The surface this nanobody covered was mostly helical, with acidic and basic side chains interspersed among hydrophobic ones, and it extended onto a proline-rich loop at the start of the chain. It belonged to a UvrB/UvrC motif-containing protein from Amycolatopsis.

The target sequence, possibly one domain of that protein: MPPCGPAVEIEALTSEIAEYRRRKEAAVDAQEYTQAALIRDKEKAVERRRSELIREWAATVDPVDLAEAVVSLREMVAILRRT

The starting nanobody: QVQLQESGGGLVQAGGSLRLSCAASERTDSVFAMGWFRQGPGKEREFAAAITDVSGTTYYADSVKGRFTISRDNDKNTVYLQMNSLKPDDTAVYYCAATTLPSIRALYLRGGYNYWGQGTQVTVSS

A model of the two together, with the target as the first chain:
């Protein structure tokens, strides 16, 4: 049985989305535009699923804990943007 | 439509290995994932392993982790199940399945899959 809660599934779908994007770019580079469009459609379906899970998870999480997680992510992004 | 055909089943001694194959008859560009289920005598069909079409991420039932490996050959639209360290409890009809549903949680569920093969028998003798 899957051991995953929403956060684990969201992370898994994020990895899938990243790979769809890489394959879409590769198809565009190879001038396979019909294939690229099919990949984009599949990517959008996975993105919609991830968005649904994020909303469901956010509705059940303590707002204080969520705010602290967002602050940590923002700090990491700020560090990356300075470089 | 995706048509799935399993092969590679048979009789094997406990501790042995067997490799199942599942060939898809058409393009799998609409497929999100493919997987293997099994149904032992008097039991419900249960999840064994799955692999996502694009990233190749693998998922396993606890009962097969470390012993079974799912893999794929994108050029041939074929998915494999390498089964090592087989036990009599692994005796079952093994079914290949495919889904278009982009849900990780649904990969573990029989109802999450749209397409099914006819099954191949695996018998593990003690």
């Amino acid at each position: 049985m899957p051991p995953c809660g929403p956060a684990v599934e969201i992370e898994a779908l994020t990895s899938e989305i990243a790979e769809y994007r890489r394959r879409k770019e590769a198809a565009v580079d190879a001038q396979e535009y019909t294939q690229a469009a099919l990949i984009r459609d599949k990517e959008k379906a996975v993105e919609r699923r991830r968005s649904e899970l994020i909303r469901e998870w956010a509705a059940t999480v303590d707002p204080v804990d969520l705010a602290e997680a967002v602050v940590s992510l923002r700090e990491m992004v700020a560090i990356l943007r300075r470089t | 439509q995706v048509q799935l055909q399993e092969s590679g089943g048979g009789l094997v001694q406990a501790g042995g290995s067997l490799r199942l194959s599942c060939a898809a008859s058409e393009r799998t560009d609409s497929v999100f994932a493919m997987g293997w289920f099994r149904q032992g005598p008097g039991k419900e069909r249960e999840f064994a392993a799955a692999i996502t079409d694009v990233s190749g991420t693998t998922y396993y039932a606890d009962s097969v982790k470390g012993r079974f490996t799912i893999s794929r050959d994108n050029d041939k639209n074929t998915v494999y199940l390498q089964m090592n360290s087989l036990k009599p409890d692994d005796t079952a009809v093994y079914y290949c399945a495919a889904t278009t549903l982009p849900s990780i949680r649904a990969l573990y569920l029989r109802g999450g899959y749209n397409y099914w093969g006819q099954g191949t028998q695996v018998t593990v003798s003690s």

Every structure and binding effect we will discuss was predicted by computer, and none was measured. Residues are numbered sequentially along each chain, without an antibody numbering scheme. Each swap was made in the nanobody and judged against the current lead, the best design up to that point.

## Design 1: G111N

G111N, in CDR3, left predicted affinity about the same. Neither glycine nor asparagine made steady contact with the target, and the swap was dropped.

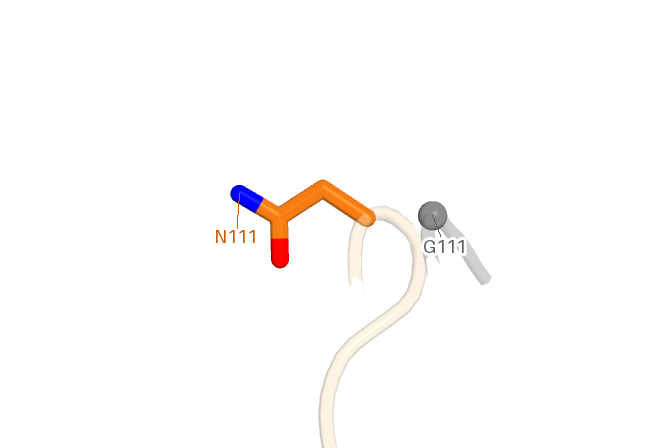
G111N, with no target residue near enough to draw; close-ups show the old side chain in gray, the new one in orange and target residues in blue. In every panel, a dashed line is a polar contact in that particular model; the description keeps to bonds found in a majority of the models.

## Design 2: Y108I

Y108I, also in CDR3, ranked worse. The tyrosine had rested against target M1 and P2, whereas the isoleucine design could not be placed reliably. Aromatic rings stack well on proline, which may be what was lost.

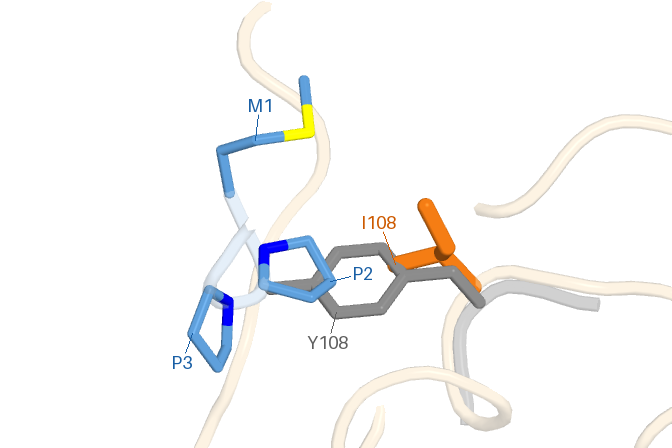
Y108I beside target M1, P2 and P3.

## Design 3: V54R

With V54R in CDR2, predicted affinity decreased sharply. Valine had nestled among target E19, Y20 and R23, its backbone hydrogen-bonded to R23. Arginine gave no dependable binding pose, perhaps because it brought a long, positive side chain close to the target's own arginine.

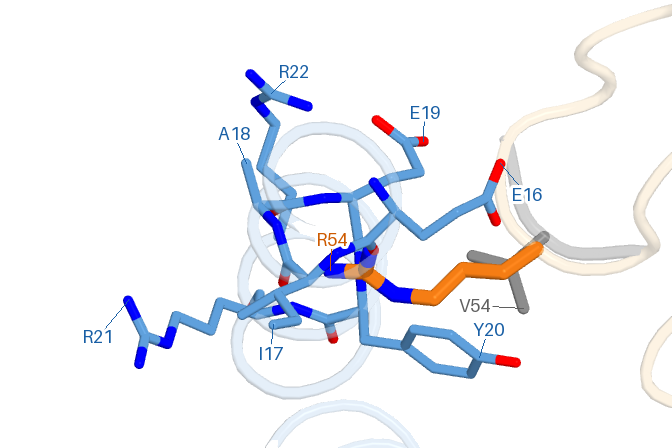
V54R laid onto the earlier design's pose, with target E16 through R22.

## Design 4: V54I

V54I ranked about level with the current lead. Isoleucine kept the packing on target Y20 and R23 and the backbone bond, but lost E19. One extra carbon seemed tolerable without being useful, so valine stayed.

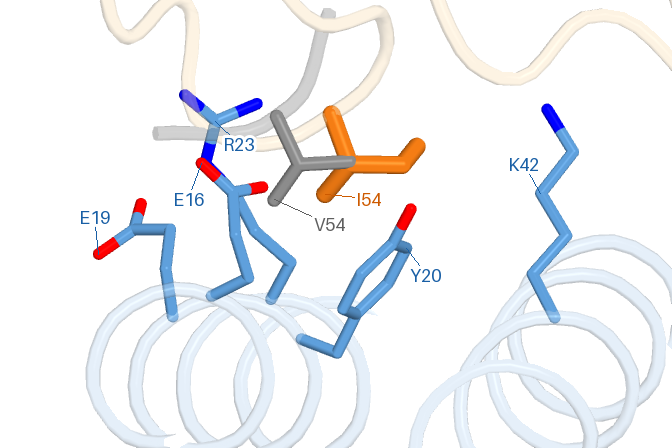
V54I with target E16, E19, Y20, R23 and K42.

## Design 5: T28W

In CDR1, T28W made little difference in silico. Threonine only grazed target K42, and the much larger tryptophan did no more. The starting nanobody remained the current lead.

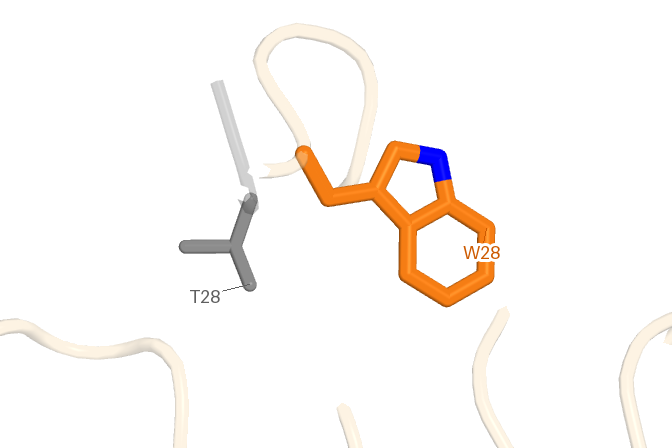
T28W, with no target residue close enough to draw.

## Design 6: D53E

D53E, in CDR2, outperformed the starting nanobody in silico and became the current lead. Aspartate had formed a salt bridge with target K42, yet glutamate, with the same charge and a longer reach, held no steady contact. The contacts did not explain this gain.

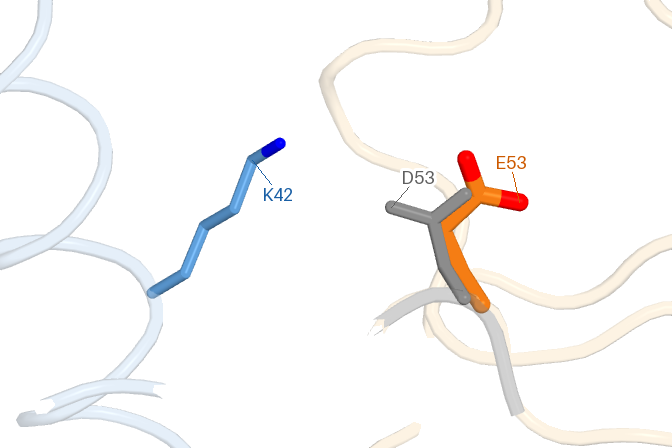
D53E near target K42.

## Design 7: Y108V

Back in CDR3, Y108V underperformed in silico. In the current lead, tyrosine lay against target P2, while valine touched both M1 and P2. Simply reaching the loop was apparently not enough: together with the isoleucine result, this suggested a preference for a broad ring over a branched aliphatic side chain.

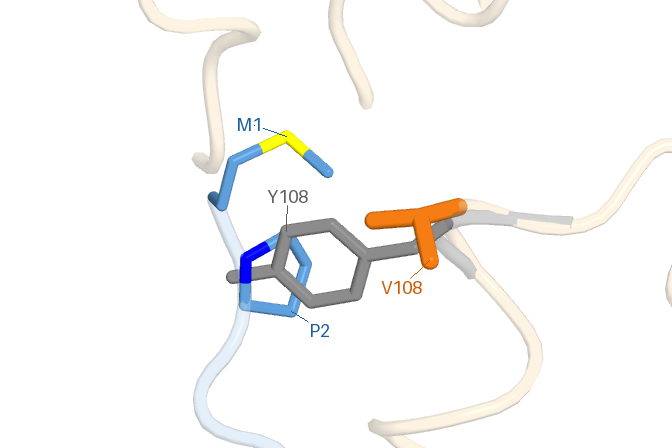
Y108V beside target M1 and P2.

## Design 8: P102D

The CDR3 swap P102D ranked far worse. Proline had sat against target V46, and with aspartate no convincing pose emerged. The swap probably put a charge against a hydrophobic spot while also loosening the loop.

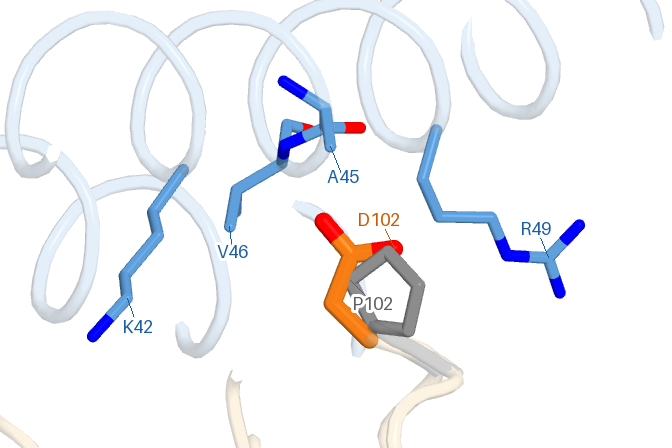
P102D laid onto the earlier design's pose, with target K42, A45, V46 and R49.

## Design 9: P102E

P102E caused a large decrease in predicted affinity. Again, proline's contact with target V46 gave way to an uncertain pose. Although target K42 and R49 were nearby, neither acid appeared able to use their positive charges to make up for the missing ring.

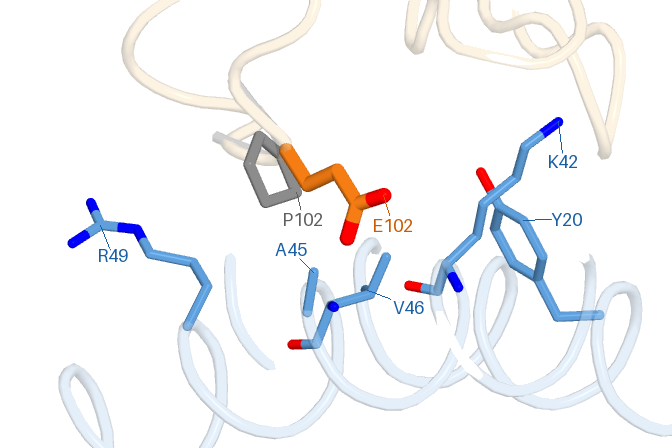
P102E laid onto the earlier design's pose, with target Y20, K42, A45, V46 and R49.

## Design 10: R105Y

Further along CDR3, R105Y ranked worse. Both residues hydrogen-bonded to target E9 through the backbone, and tyrosine even added packing on target P2. Those contacts did not account for the loss, though removing a positive charge near the acidic E9 may have mattered.

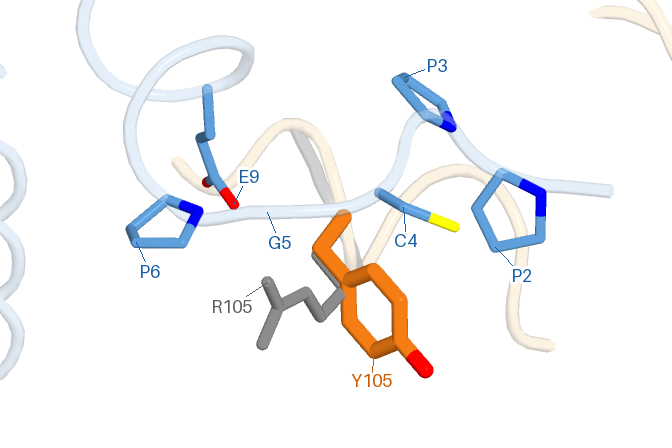
R105Y with target P2 through P6 and E9.

## Design 11: V54A

Predicted affinity increased with V54A in CDR2, which joined D53E in the current lead. Alanine gave up valine's packing on target R23 but kept the backbone bond to it, and still touched E19 and Y20. Next door, the nanobody's E53 gained a salt bridge to R23. A smaller side chain may have made room for that pairing, as isoleucine and arginine would not.

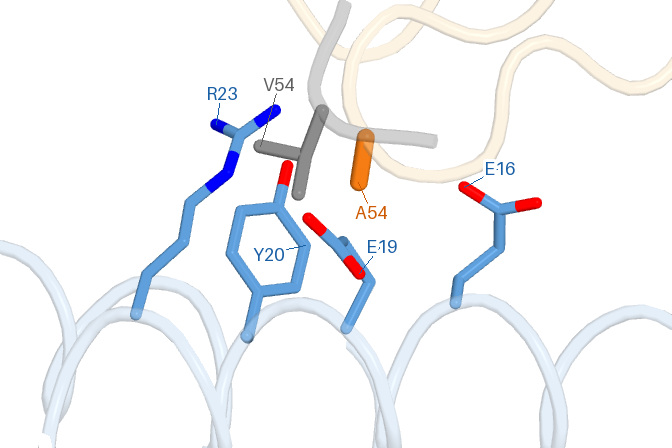
V54A with target E16, E19, Y20 and R23.

## Design 12: S55Y

S55Y, in CDR2, underperformed by a wide margin in silico. Serine had hydrogen-bonded to target E16 through both backbone and side chain, but the tyrosine design had no trustworthy pose. Tyrosine also carries a hydroxyl, though at the end of a ring that was probably too bulky here.

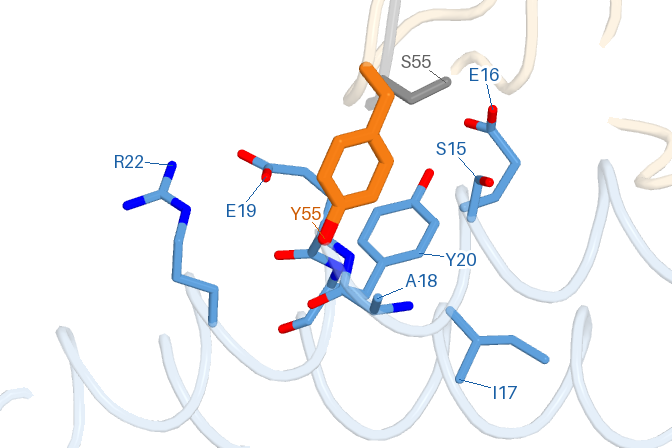
S55Y laid onto the earlier design's pose, with target S15 through Y20 and R22.

## Design 13: E53G

In the same loop, E53G ranked far worse. Glycine removed the side chain that paired with target R23, and the complex could no longer be modelled with confidence. Both the lost charge and a floppier backbone could have contributed.

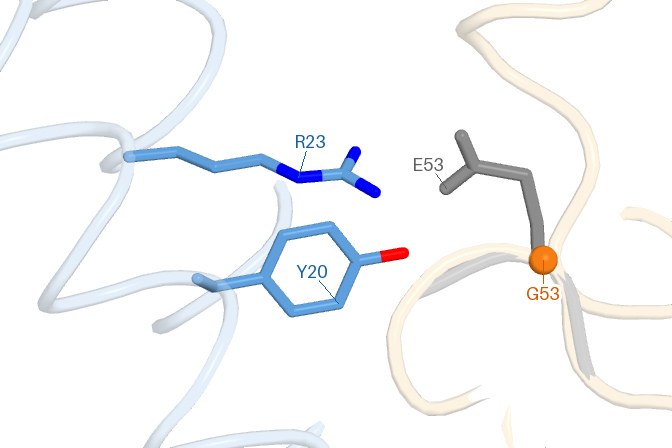
E53G laid onto the earlier design's pose, with target Y20 and R23.

## Design 14: I104T

With I104T in CDR3, predicted affinity decreased steeply. Isoleucine had lain across target E9, A12 and L13. Threonine kept the backbone bond to E9 but packed only against A12, and the nanobody's R105 lost its own backbone bond to E9. The smaller, more polar residue seemed unable to cover this stretch of helix.

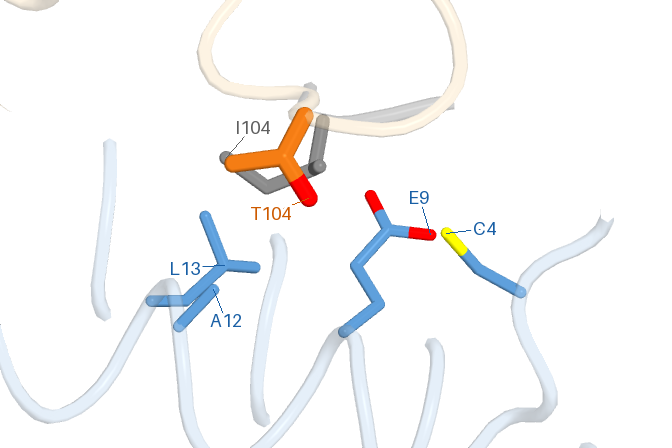
I104T with target C4, E9, A12 and L13.

## Design 15: F32L

F32L, in CDR1, ranked better and was carried into the current lead. Phenylalanine had touched target E16 and V46, whereas leucine kept V46 and exchanged E16 for Y20 and K42. Elsewhere, nanobody V31 gained a backbone hydrogen bond to target K42, nanobody E53 a salt bridge to that lysine, and nanobody A54 a backbone bond to target E16. The smaller hydrophobic residue may have let CDR1 and CDR2 settle closer.

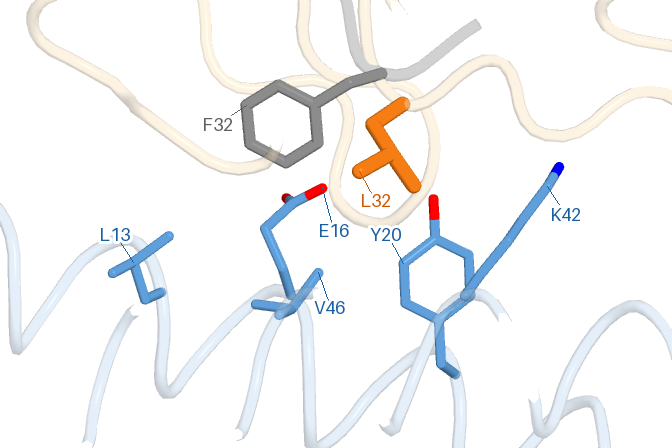
F32L with target L13, E16, Y20, K42 and V46.

## Design 16: A106G

A106G, in CDR3, left the ranking essentially unchanged. Neither residue engaged the target steadily, although the nanobody's Y108 lost its contact with target P2. Alanine was retained.

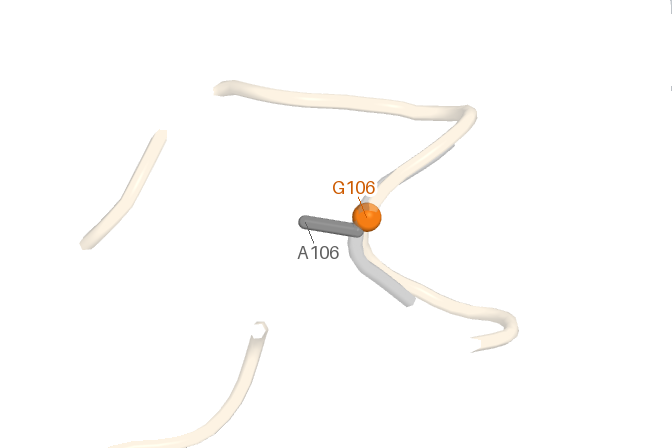
A106G, with no target residue close enough to draw.

## What this surface asked of a binder

The best design overall carried F32L+D53E+V54A and ranked far better than the start, with a confidently predicted interface.

Its sequence: QVQLQESGGGLVQAGGSLRLSCAASERTDSVLAMGWFRQGPGKEREFAAAITEASGTTYYADSVKGRFTISRDNDKNTVYLQMNSLKPDDTAVYYCAATTLPSIRALYLRGGYNYWGQGTQVTVSS

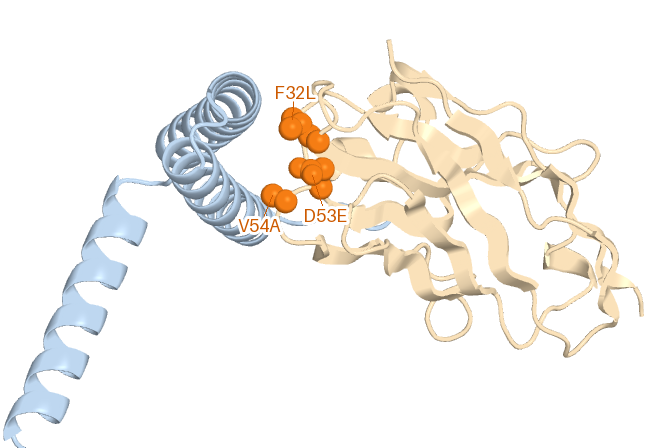
The whole final complex, with the target in pale blue, the nanobody in pale orange and the side chains of F32L+D53E+V54A as orange spheres.

So what did the predictions favor? In CDR1 and CDR2, they favored a compact fit supported by polar contacts. That meant a medium-sized hydrophobic residue at nanobody position 32, against target Y20, K42 and V46, and a glutamate at 53 that could reach both target R23 and K42. Small residues suited 54 and 55, where alanine and serine joined the nanobody's T52 in hydrogen-bonding to target E16.

In CDR3, they favored what was already there: proline at 102 against target A45, V46 and R49, hydrophobic isoleucine at 104 across target E9, A12 and L13, and an aromatic ring at 108 on target M1 and P2. Arginine was preferred to tyrosine at 105, though in the final model it only rested against target P3.

The swaps to avoid, by these predictions, were those that put arginine at 54 or a large ring at 55, stripped the acid from 53, placed an acid at 102, made 104 smaller and polar, or took the ring from 108. Swaps at 28, 106 and 111, with little or no target contact, hardly mattered. Every predicted gain came from a modest change in size or shape that preserved the side chain's charge or hydrophobic character.